User: The target is the PTS system lactose-specific EIIA component from Bacilli.

Target sequence: MTMTTDEISFALISKAGTAFSMMIEALGDAREKDFEKAEEKKQEAEALMNEAHNLQTSLIVNEVNGDDNQINALLIHAQDTLMNTILMSTIVDEFLNLYKAGE

Starting nanobody, numbered sequentially along the chain: QWQLVESGGGLVQAGGSLRLSCTASGFDISTTDIGWYRQTAGNEREWVAFIEPPGNAFYADSVKGRFTISRDNAKNTVYLQMNSLKPEDTAVYYCAADRNEEEEDIHWGQGTPVTVSS

Co-folded model of the target and the binder:
């Protein structure tokens, strides 16, 4: 079944937002020196990010195929959530390296 | 074992109000994004409102200022307060949650019908 733009946006927010939260938890684990648990959380977050990227691709395909994607608050929030999570992933990687170096 | 059950729909005169409820079981709404959608016969479901775990709420332009989404974590329930109802608000209203375990795993309730007579 083909998801609508609103349904894709809803799923995108949920997956990217959850990945963001998991990455914050991973930093907490690393601060407590539980690097195995931190890495596990980061991998779970990356899986959700991959799903969010697939959903974003679906939005692009719909626009290219001439479907009228109406801009609304849900779509806008989906984009900002995804971009914030992408940035957070990079930042978390650097902080995990920093915590490991401080062993 | 996730369940979403909508209630509170019915027949109402234009200008009237209804309050819809979406009660969840099998998961905690305090950590879950919850949306309301509506659907008329022969059309795709239309997004209406969305609430995220911190409590931020978002609305479609067609309902902004008339509808309010809220959450009662103690009852594991999300509400949609619909004021100043119009005939074009007539639809079956669904709540939705995403399990976050699979890409296509949006859970929908069974829906609660709302009819706004002119």
């Amino acid at each position: 079944m083909t998801m609508t733009t609103d349904e894709i946006s809803f799923a995108l927010i949920s997956k990217a937002g959850t990945a963001f939260s998991m990455m914050i938890e991973a930093l907490g684990d690393a601060r407590e020196k539980d690097f195995e648990k931190a890495e596990e959380k980061k991998q779970e977050a990356e899986a959700l990010m991959n799903e969010a990227h697939n959903l974003q691709t679906s939005l692009i395909v719909n626009e290219v195929n001439g479907d009228d994607n109406q801009i609304n608050a849900l779509l806008i929030h989906a984009q900002d959530t995804l971009m914030n999570t992408i940035l957070m992933s990079t930042i978390v990687d650097e902080f995990l390296n920093l915590y490991k170096a401080g062993e | 074992q996730w369940q979403l059950v909508e209630s509170g729909g019915g027949l109402v005169q234009a200008g009237g109000s209804l309050r819809l409820s979406c009660t969840a079981s099998g998961f905690d709404i305090s950590t879950t994004d919850i949306g309301w959608y509506r659907q008329t016969a022969g059309n795709e479901r239309e997004w209406v409102a969305f609430i995220e775990p911190p409590g931020n709420a978002f609305y479609a332009d067609s309902v902004k200022g008339r509808f309010t989404i809220s959450r009662d974590n103690a009852k594991n329930t999300v509400y949609l307060q619909m004021n100043s109802l119009k005939p074009e608000d007539t639809a079956v209203y669904y709540c939705a949650a995403d399990r976050n375990e699979e890409e296509e795993d949006i859970h929908w309730g069974q829906g609660t019908p709302v009819t706004v007579s002119s």

Reply: All structures and binding outcomes here are computer predictions, not measurements.

User: What does E103R+I106F, in the binder's CDR3, do?

Reply: It ranks lower than the start. E103 originally touches target E51 and hydrogen-bonds to N54, while binder I106 rests against target E7 and F10. The variant cannot be placed reliably, so its contacts offer no explanation.

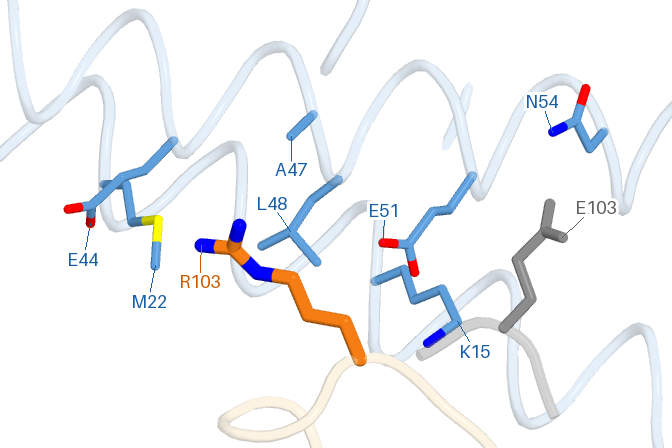
E103R is overlaid on the earlier pose near target E51 and N54, with the old side chain gray, the new one orange and target residues blue. Each close-up shows one of several predicted models, with close polar atoms joined by dashes; a bond that most other predictions lack is treated as absent in the text.

User: What about G35I in CDR1 with E52L in CDR2?

Reply: Predicted affinity is far lower for G35I+E52L, and no dependable pose emerges. G35 grazes target F10, so isoleucine may crowd that ring. Leucine also cannot replace the hydrogen bond from E52 to target H77.

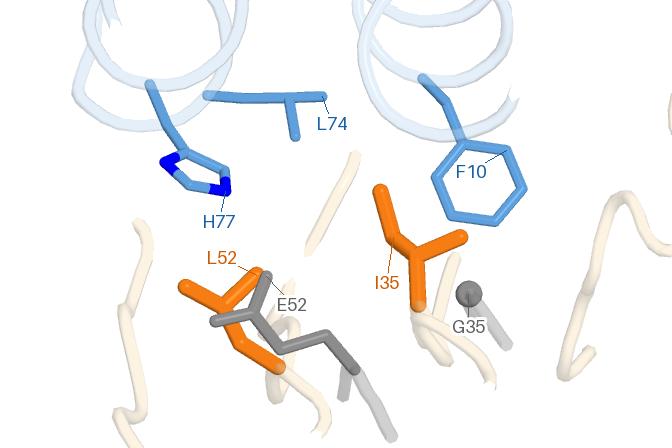
G35I+E52L is shown with target F10, L74 and H77.

User: And D33E+F50R, in the same loops?

Reply: Computed binding goes down sharply, leaving the placement uncertain. D33 contacts target F10 and S14, and F50 lies against target F10, I13, L74 and H77. Charged arginine probably suits that largely nonpolar patch poorly, though its effect is not isolated.

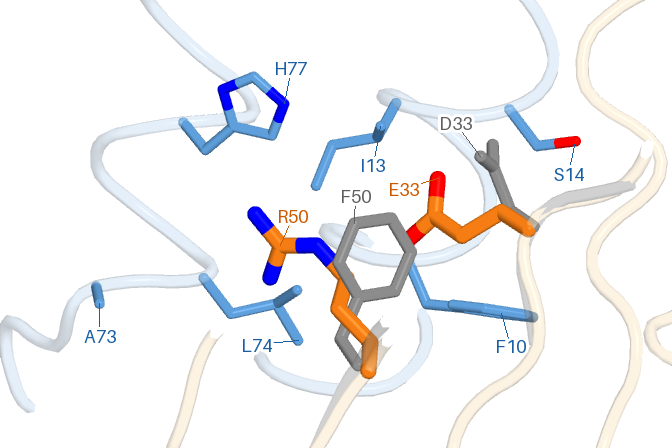
D33E+F50R is overlaid on the earlier pose beside target F10, I13, S14, L74 and H77.

User: How does D33N+I106L fare?

Reply: It ranks about level with the start, which remains the running best. N33 keeps the contact with target F10 and hydrogen-bonds to S14, while binder N100 loses its bond to that serine. L106, nonpolar like isoleucine, still meets target E7 and F10. Binder Y37 and D98 also gain contact with F10, without net benefit.

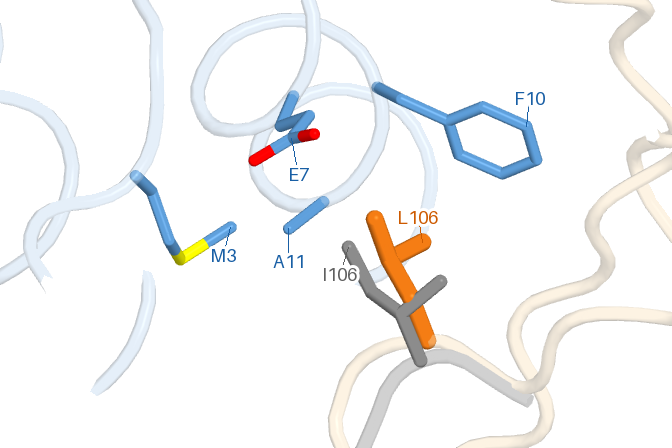
I106L is shown with target M3, E7, F10 and A11.

User: What happens with A57T+F58L in CDR2?

Reply: Predicted affinity is higher, and this becomes the running best. L58 keeps phenylalanine's contacts with target A73 and H77 and adds L74, while binder I106 reaches target A11. Position 57 makes no stable contact before or after. Leucine may fit this helical surface better than a flat ring, but a contribution from T57 cannot be excluded.

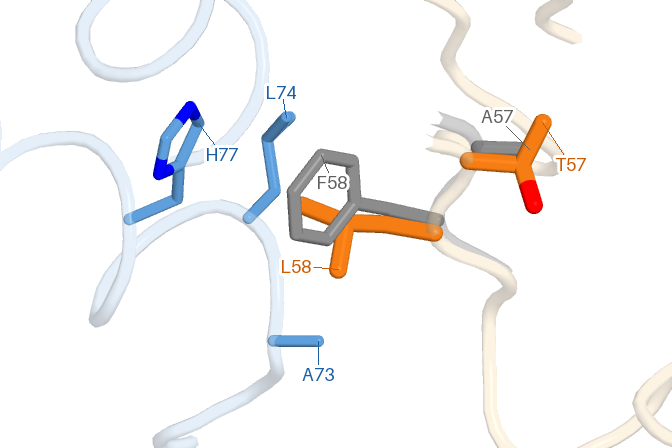
A57T+F58L is shown with target A73, L74 and H77.

User: Building on that, what does G35W+E101K do?

Reply: It ranks far lower, with no trustworthy pose. Beforehand, G35 only brushes target F10, as CDR3's E101 does target E51. Tryptophan may be too large beside F10, although the charge reversal could also matter.

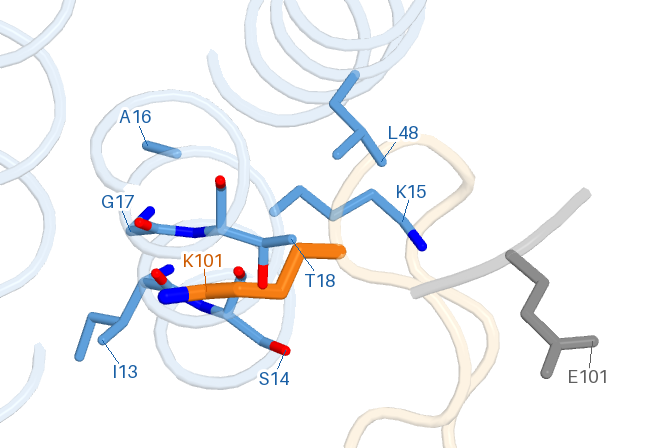
E101K is overlaid on the earlier pose near target S14, K15, T18 and L48.

User: And I34E in CDR1 with A97S in CDR3?

Reply: Computed binding goes down with I34E+A97S. Both positions have only marginal contact with target F10, before and after. Binder D98 gains contact with F10 and I106 loses target A11, which explains little. Position 34 usually faces a nanobody's core, where a charge could be disruptive.

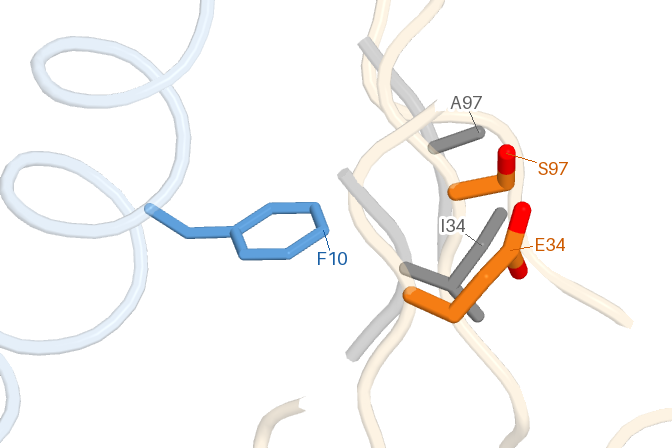
I34E+A97S is shown with target F10.

User: What about G35N+R99K?

Reply: Predicted affinity is much lower, and the binder has no reliable placement. R99, in CDR3, has no lasting target contact, and lysine preserves its charge. Suspicion therefore falls on adding a side chain at binder position 35, next to target F10.

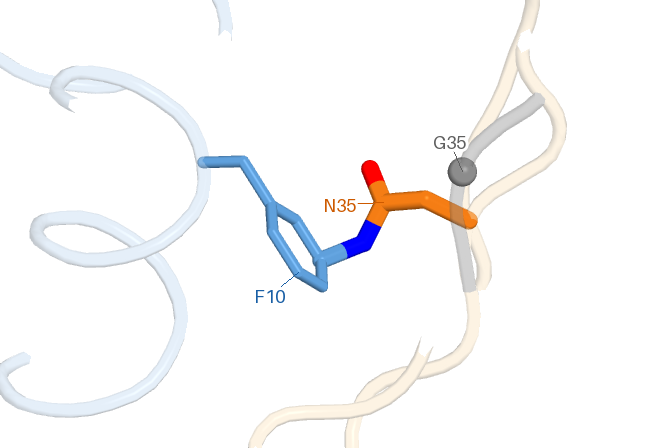
G35N is shown beside target F10.

User: How does I34F+F50T compare?

Reply: It ranks lower than the running best. T50 still reaches target F10 but gives up I13, L74 and H77, suggesting that threonine is too small to cover the patch. Binder L58 also loses target A73, and binder A96 loses F10. Position 34 remains peripheral to the interface, though its added bulk could contribute.

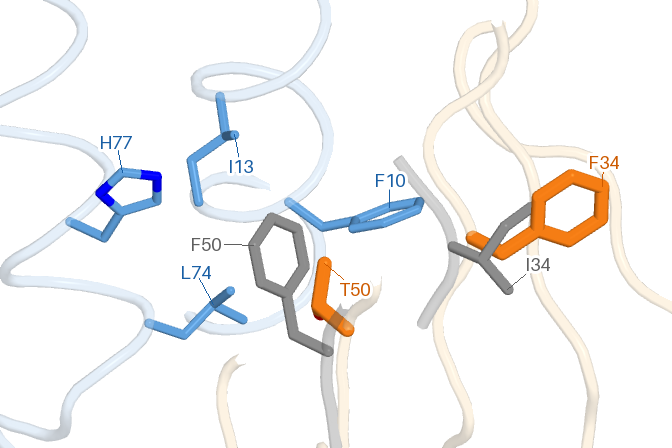
I34F+F50T is shown with target F10, I13, L74 and H77.

User: What does D33F+E103R give?

Reply: Computed binding is essentially unchanged, so the variant is not kept. F33 turns glancing contacts with target F10, I13 and S14 into closer ones and adds G17, while binder I106 loses target A11. Position 103 goes from skimming target K15 and E51 to skimming only E51. More contact need not mean a higher rank.

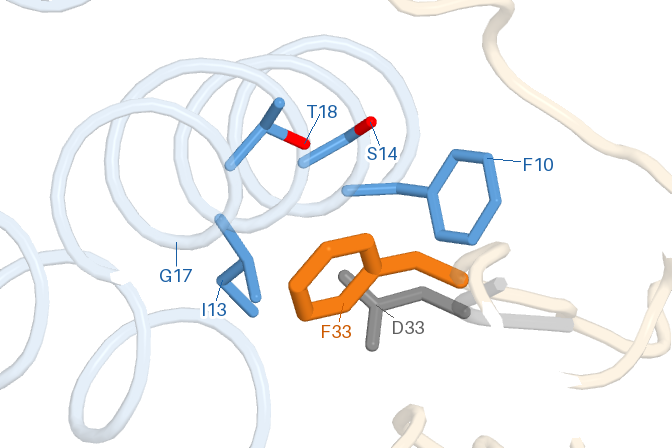
D33F is shown with target F10, I13, S14 and G17.

User: And D98E+E102D, both in CDR3?

Reply: The rank holds about steady, and the running best stays. E98 retains aspartate's salt bridge to target K15 and its contacts with A11 and S14, and also reaches F10. D102 gains a backbone hydrogen bond to target K15, and binder D33 bonds to target S14. Both changes preserve charge, which may be why they matter little.

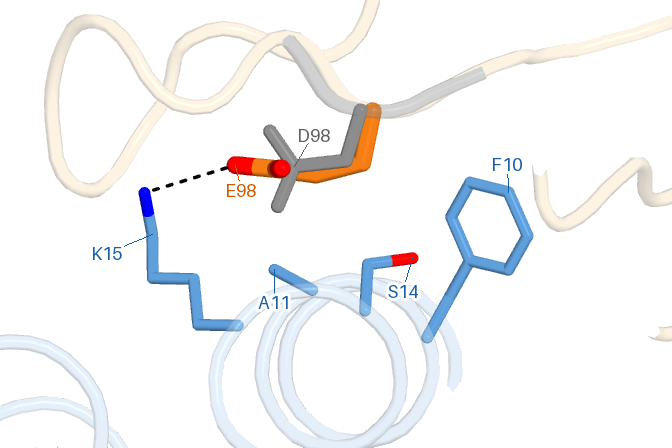
D98E is shown with target F10, A11, S14 and K15.

User: What about F50W+E52A?

Reply: Predicted affinity is lower. Tryptophan covers the same target residues as F50, but alanine loses the hydrogen bond from E52 to target H77, and binder I106 loses target A11. The missing bond is a plausible cause, though the larger ring might also fit less well.

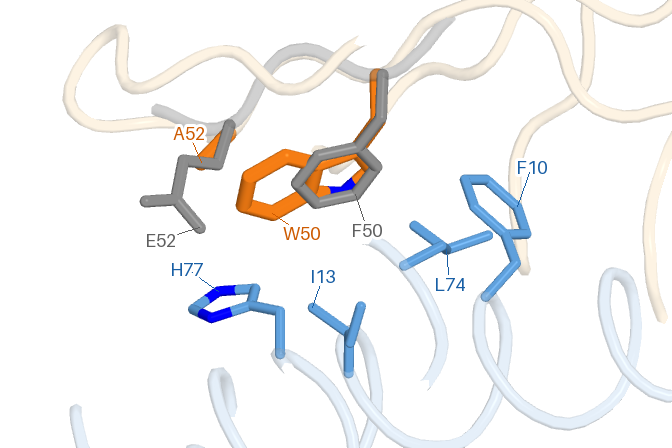
F50W+E52A is shown with target F10, I13, L74 and H77.

User: How does L58S+D98M do?

Reply: It ranks far lower, and its pose is unresolved. Small, polar serine would poorly replace L58 against target A73, L74 and H77. Methionine cannot keep the salt bridge from D98 to target K15, but this pair does not show whether that matters.

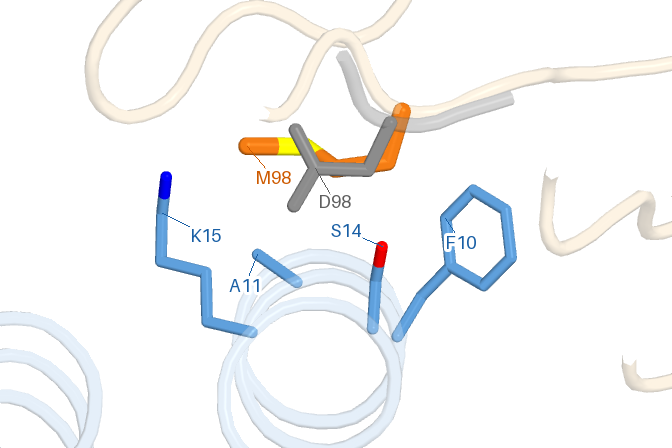
D98M is shown with target F10, A11, S14 and K15.

User: And D33S+G35R, within CDR1?

Reply: Computed binding goes down steeply, with no credible placement. In the running best, D33 only skims target F10, I13 and S14. Forcing a long, charged arginine into glycine's place beside F10 seems the likelier problem.

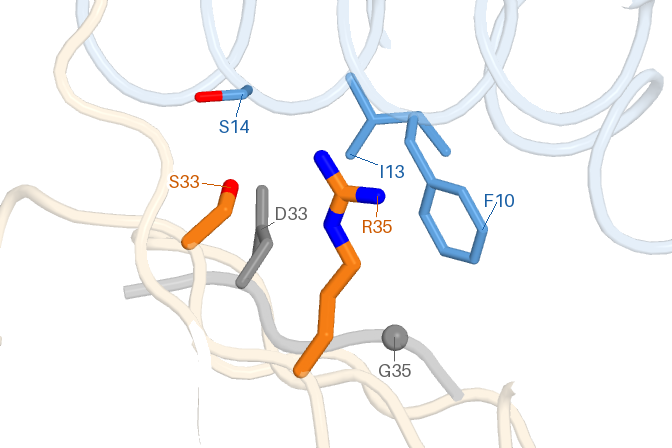
D33S+G35R is shown with target F10, I13 and S14.

User: What happens with D98A+R99E?

Reply: This variant ranks higher and becomes the running best. A98 gives up the salt bridge to target K15 and the contacts with A11 and S14, settling against F10 instead. E99 lightly touches target K15, whereas arginine had no stable contact, and binder I106 loses target A11. A methyl group may suit the F10 ring, and a negative charge may suit the nearby lysine, but neither change is isolated.

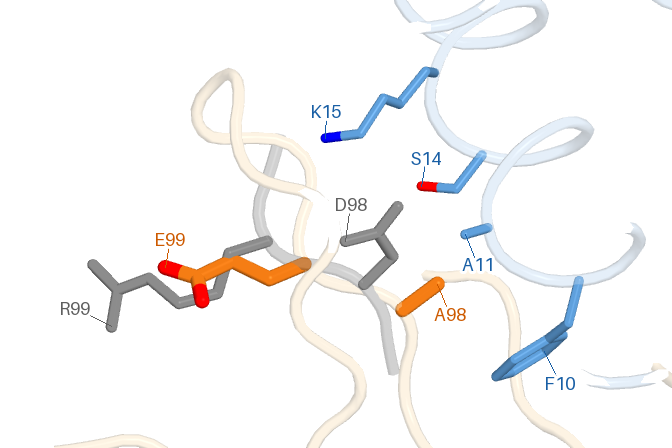
D98A+R99E is shown with target F10, A11, S14 and K15.

User: From there, what does G35D+E52A do?

Reply: Predicted affinity is far lower, and the complex cannot be modelled with confidence. Alanine cannot keep E52's bond to target H77, and aspartate would put a charge beside target F10. E52A accompanies a smaller drop when paired with F50W, which hints that G35D adds harm.

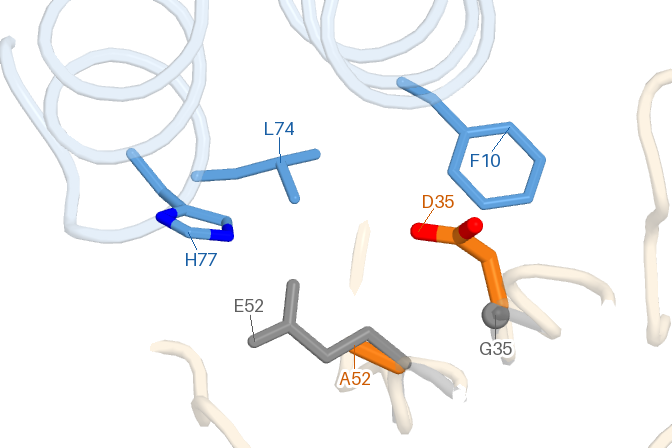
G35D+E52A is overlaid on the earlier pose near target F10, L74 and H77.

User: What about E102D+E104D?

Reply: Computed binding hardly moves, and neither change is kept. These CDR3 glutamates have no persistent target contact. After shortening, D102 just grazes target K15 and D104 stays unengaged, consistent with a minor role for both.

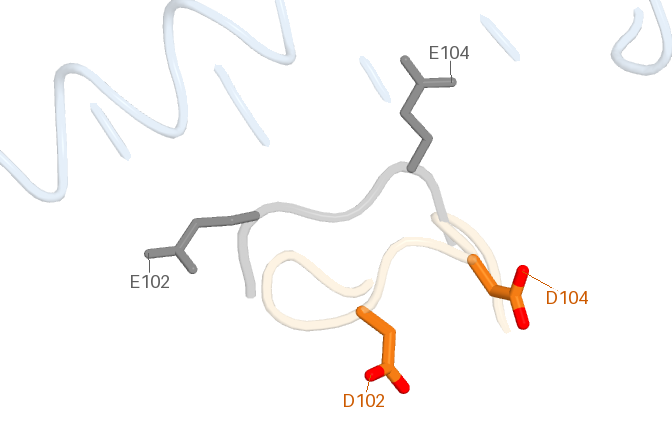
E102D+E104D is shown with the old binder laid onto the new pose and no target residue close enough to draw.

User: And I34T+L58F?

Reply: It ranks far lower. The restored F58 touches target A73 and H77, just as L58 does in the running best. Binder F50 loses target H77, while binder D33 gains a hydrogen bond to target S14. These shifts hardly explain so large a drop; the ring may disturb its neighbours, or threonine may unsettle the core.

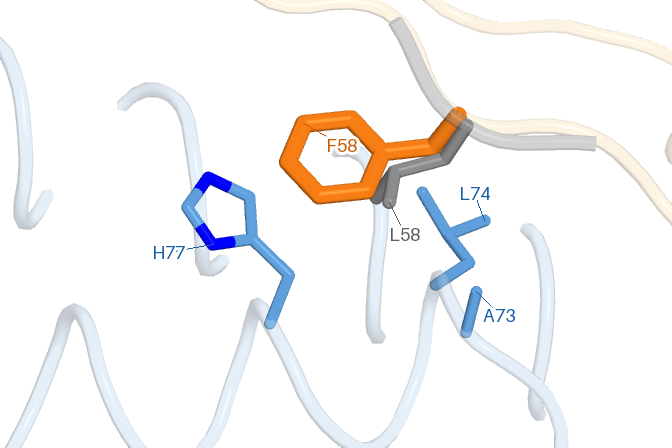
L58F is shown with target A73, L74 and H77.

User: Which design is best overall?

Reply: The one carrying A57T+F58L+D98A+R99E. It ranks far higher than the start, and its interface is predicted with moderate confidence.

Final sequence: QWQLVESGGGLVQAGGSLRLSCTASGFDISTTDIGWYRQTAGNEREWVAFIEPPGNTLYADSVKGRFTISRDNAKNTVYLQMNSLKPEDTAVYYCAAAENEEEEDIHWGQGTPVTVSS

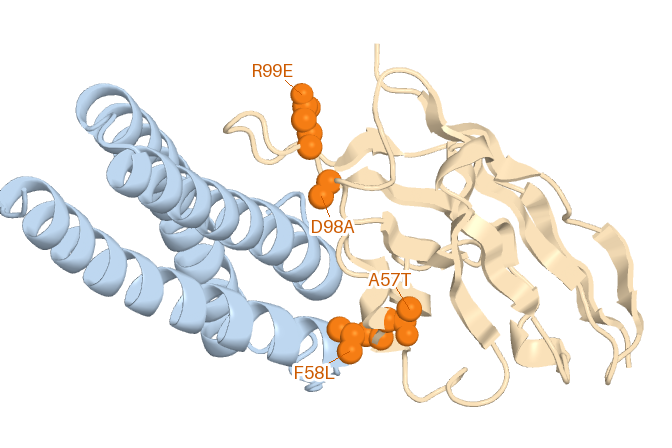
The final complex shows the target in pale blue and the binder in pale orange, with side chains that differ from the start as orange spheres.

User: What does this target want from a binder?

Reply: The predictions favor a close, largely nonpolar fit over target F10, I13, A73, L74 and H77. In CDR2, that means phenylalanine at 50, leucine at 58 alongside T57, and a hydrogen-bonding glutamate at 52 for target H77. In CDR3, small A96 and A98 and an aliphatic residue at 106 meet target F10. A98 paired with acidic E99 is preferred even though the salt bridge to target K15 is lost.

Binder framework residues Y37, E44, W47 and W108 together engage target T4, D6, E7, N72 and L74, and binder N100 hydrogen-bonds to target T18. These positions are never varied, so their preferences are unknown. Binder positions 33 and 102 to 104 accept some changes without gain.

Above all, the predictions favor keeping glycine at binder position 35, since every variant replacing it ranks far lower. They also argue against replacing I34 or E52, or putting small polar residues at 50 or 58 or arginine at 50. All the changes come in pairs, so these preferences for single positions remain inferences.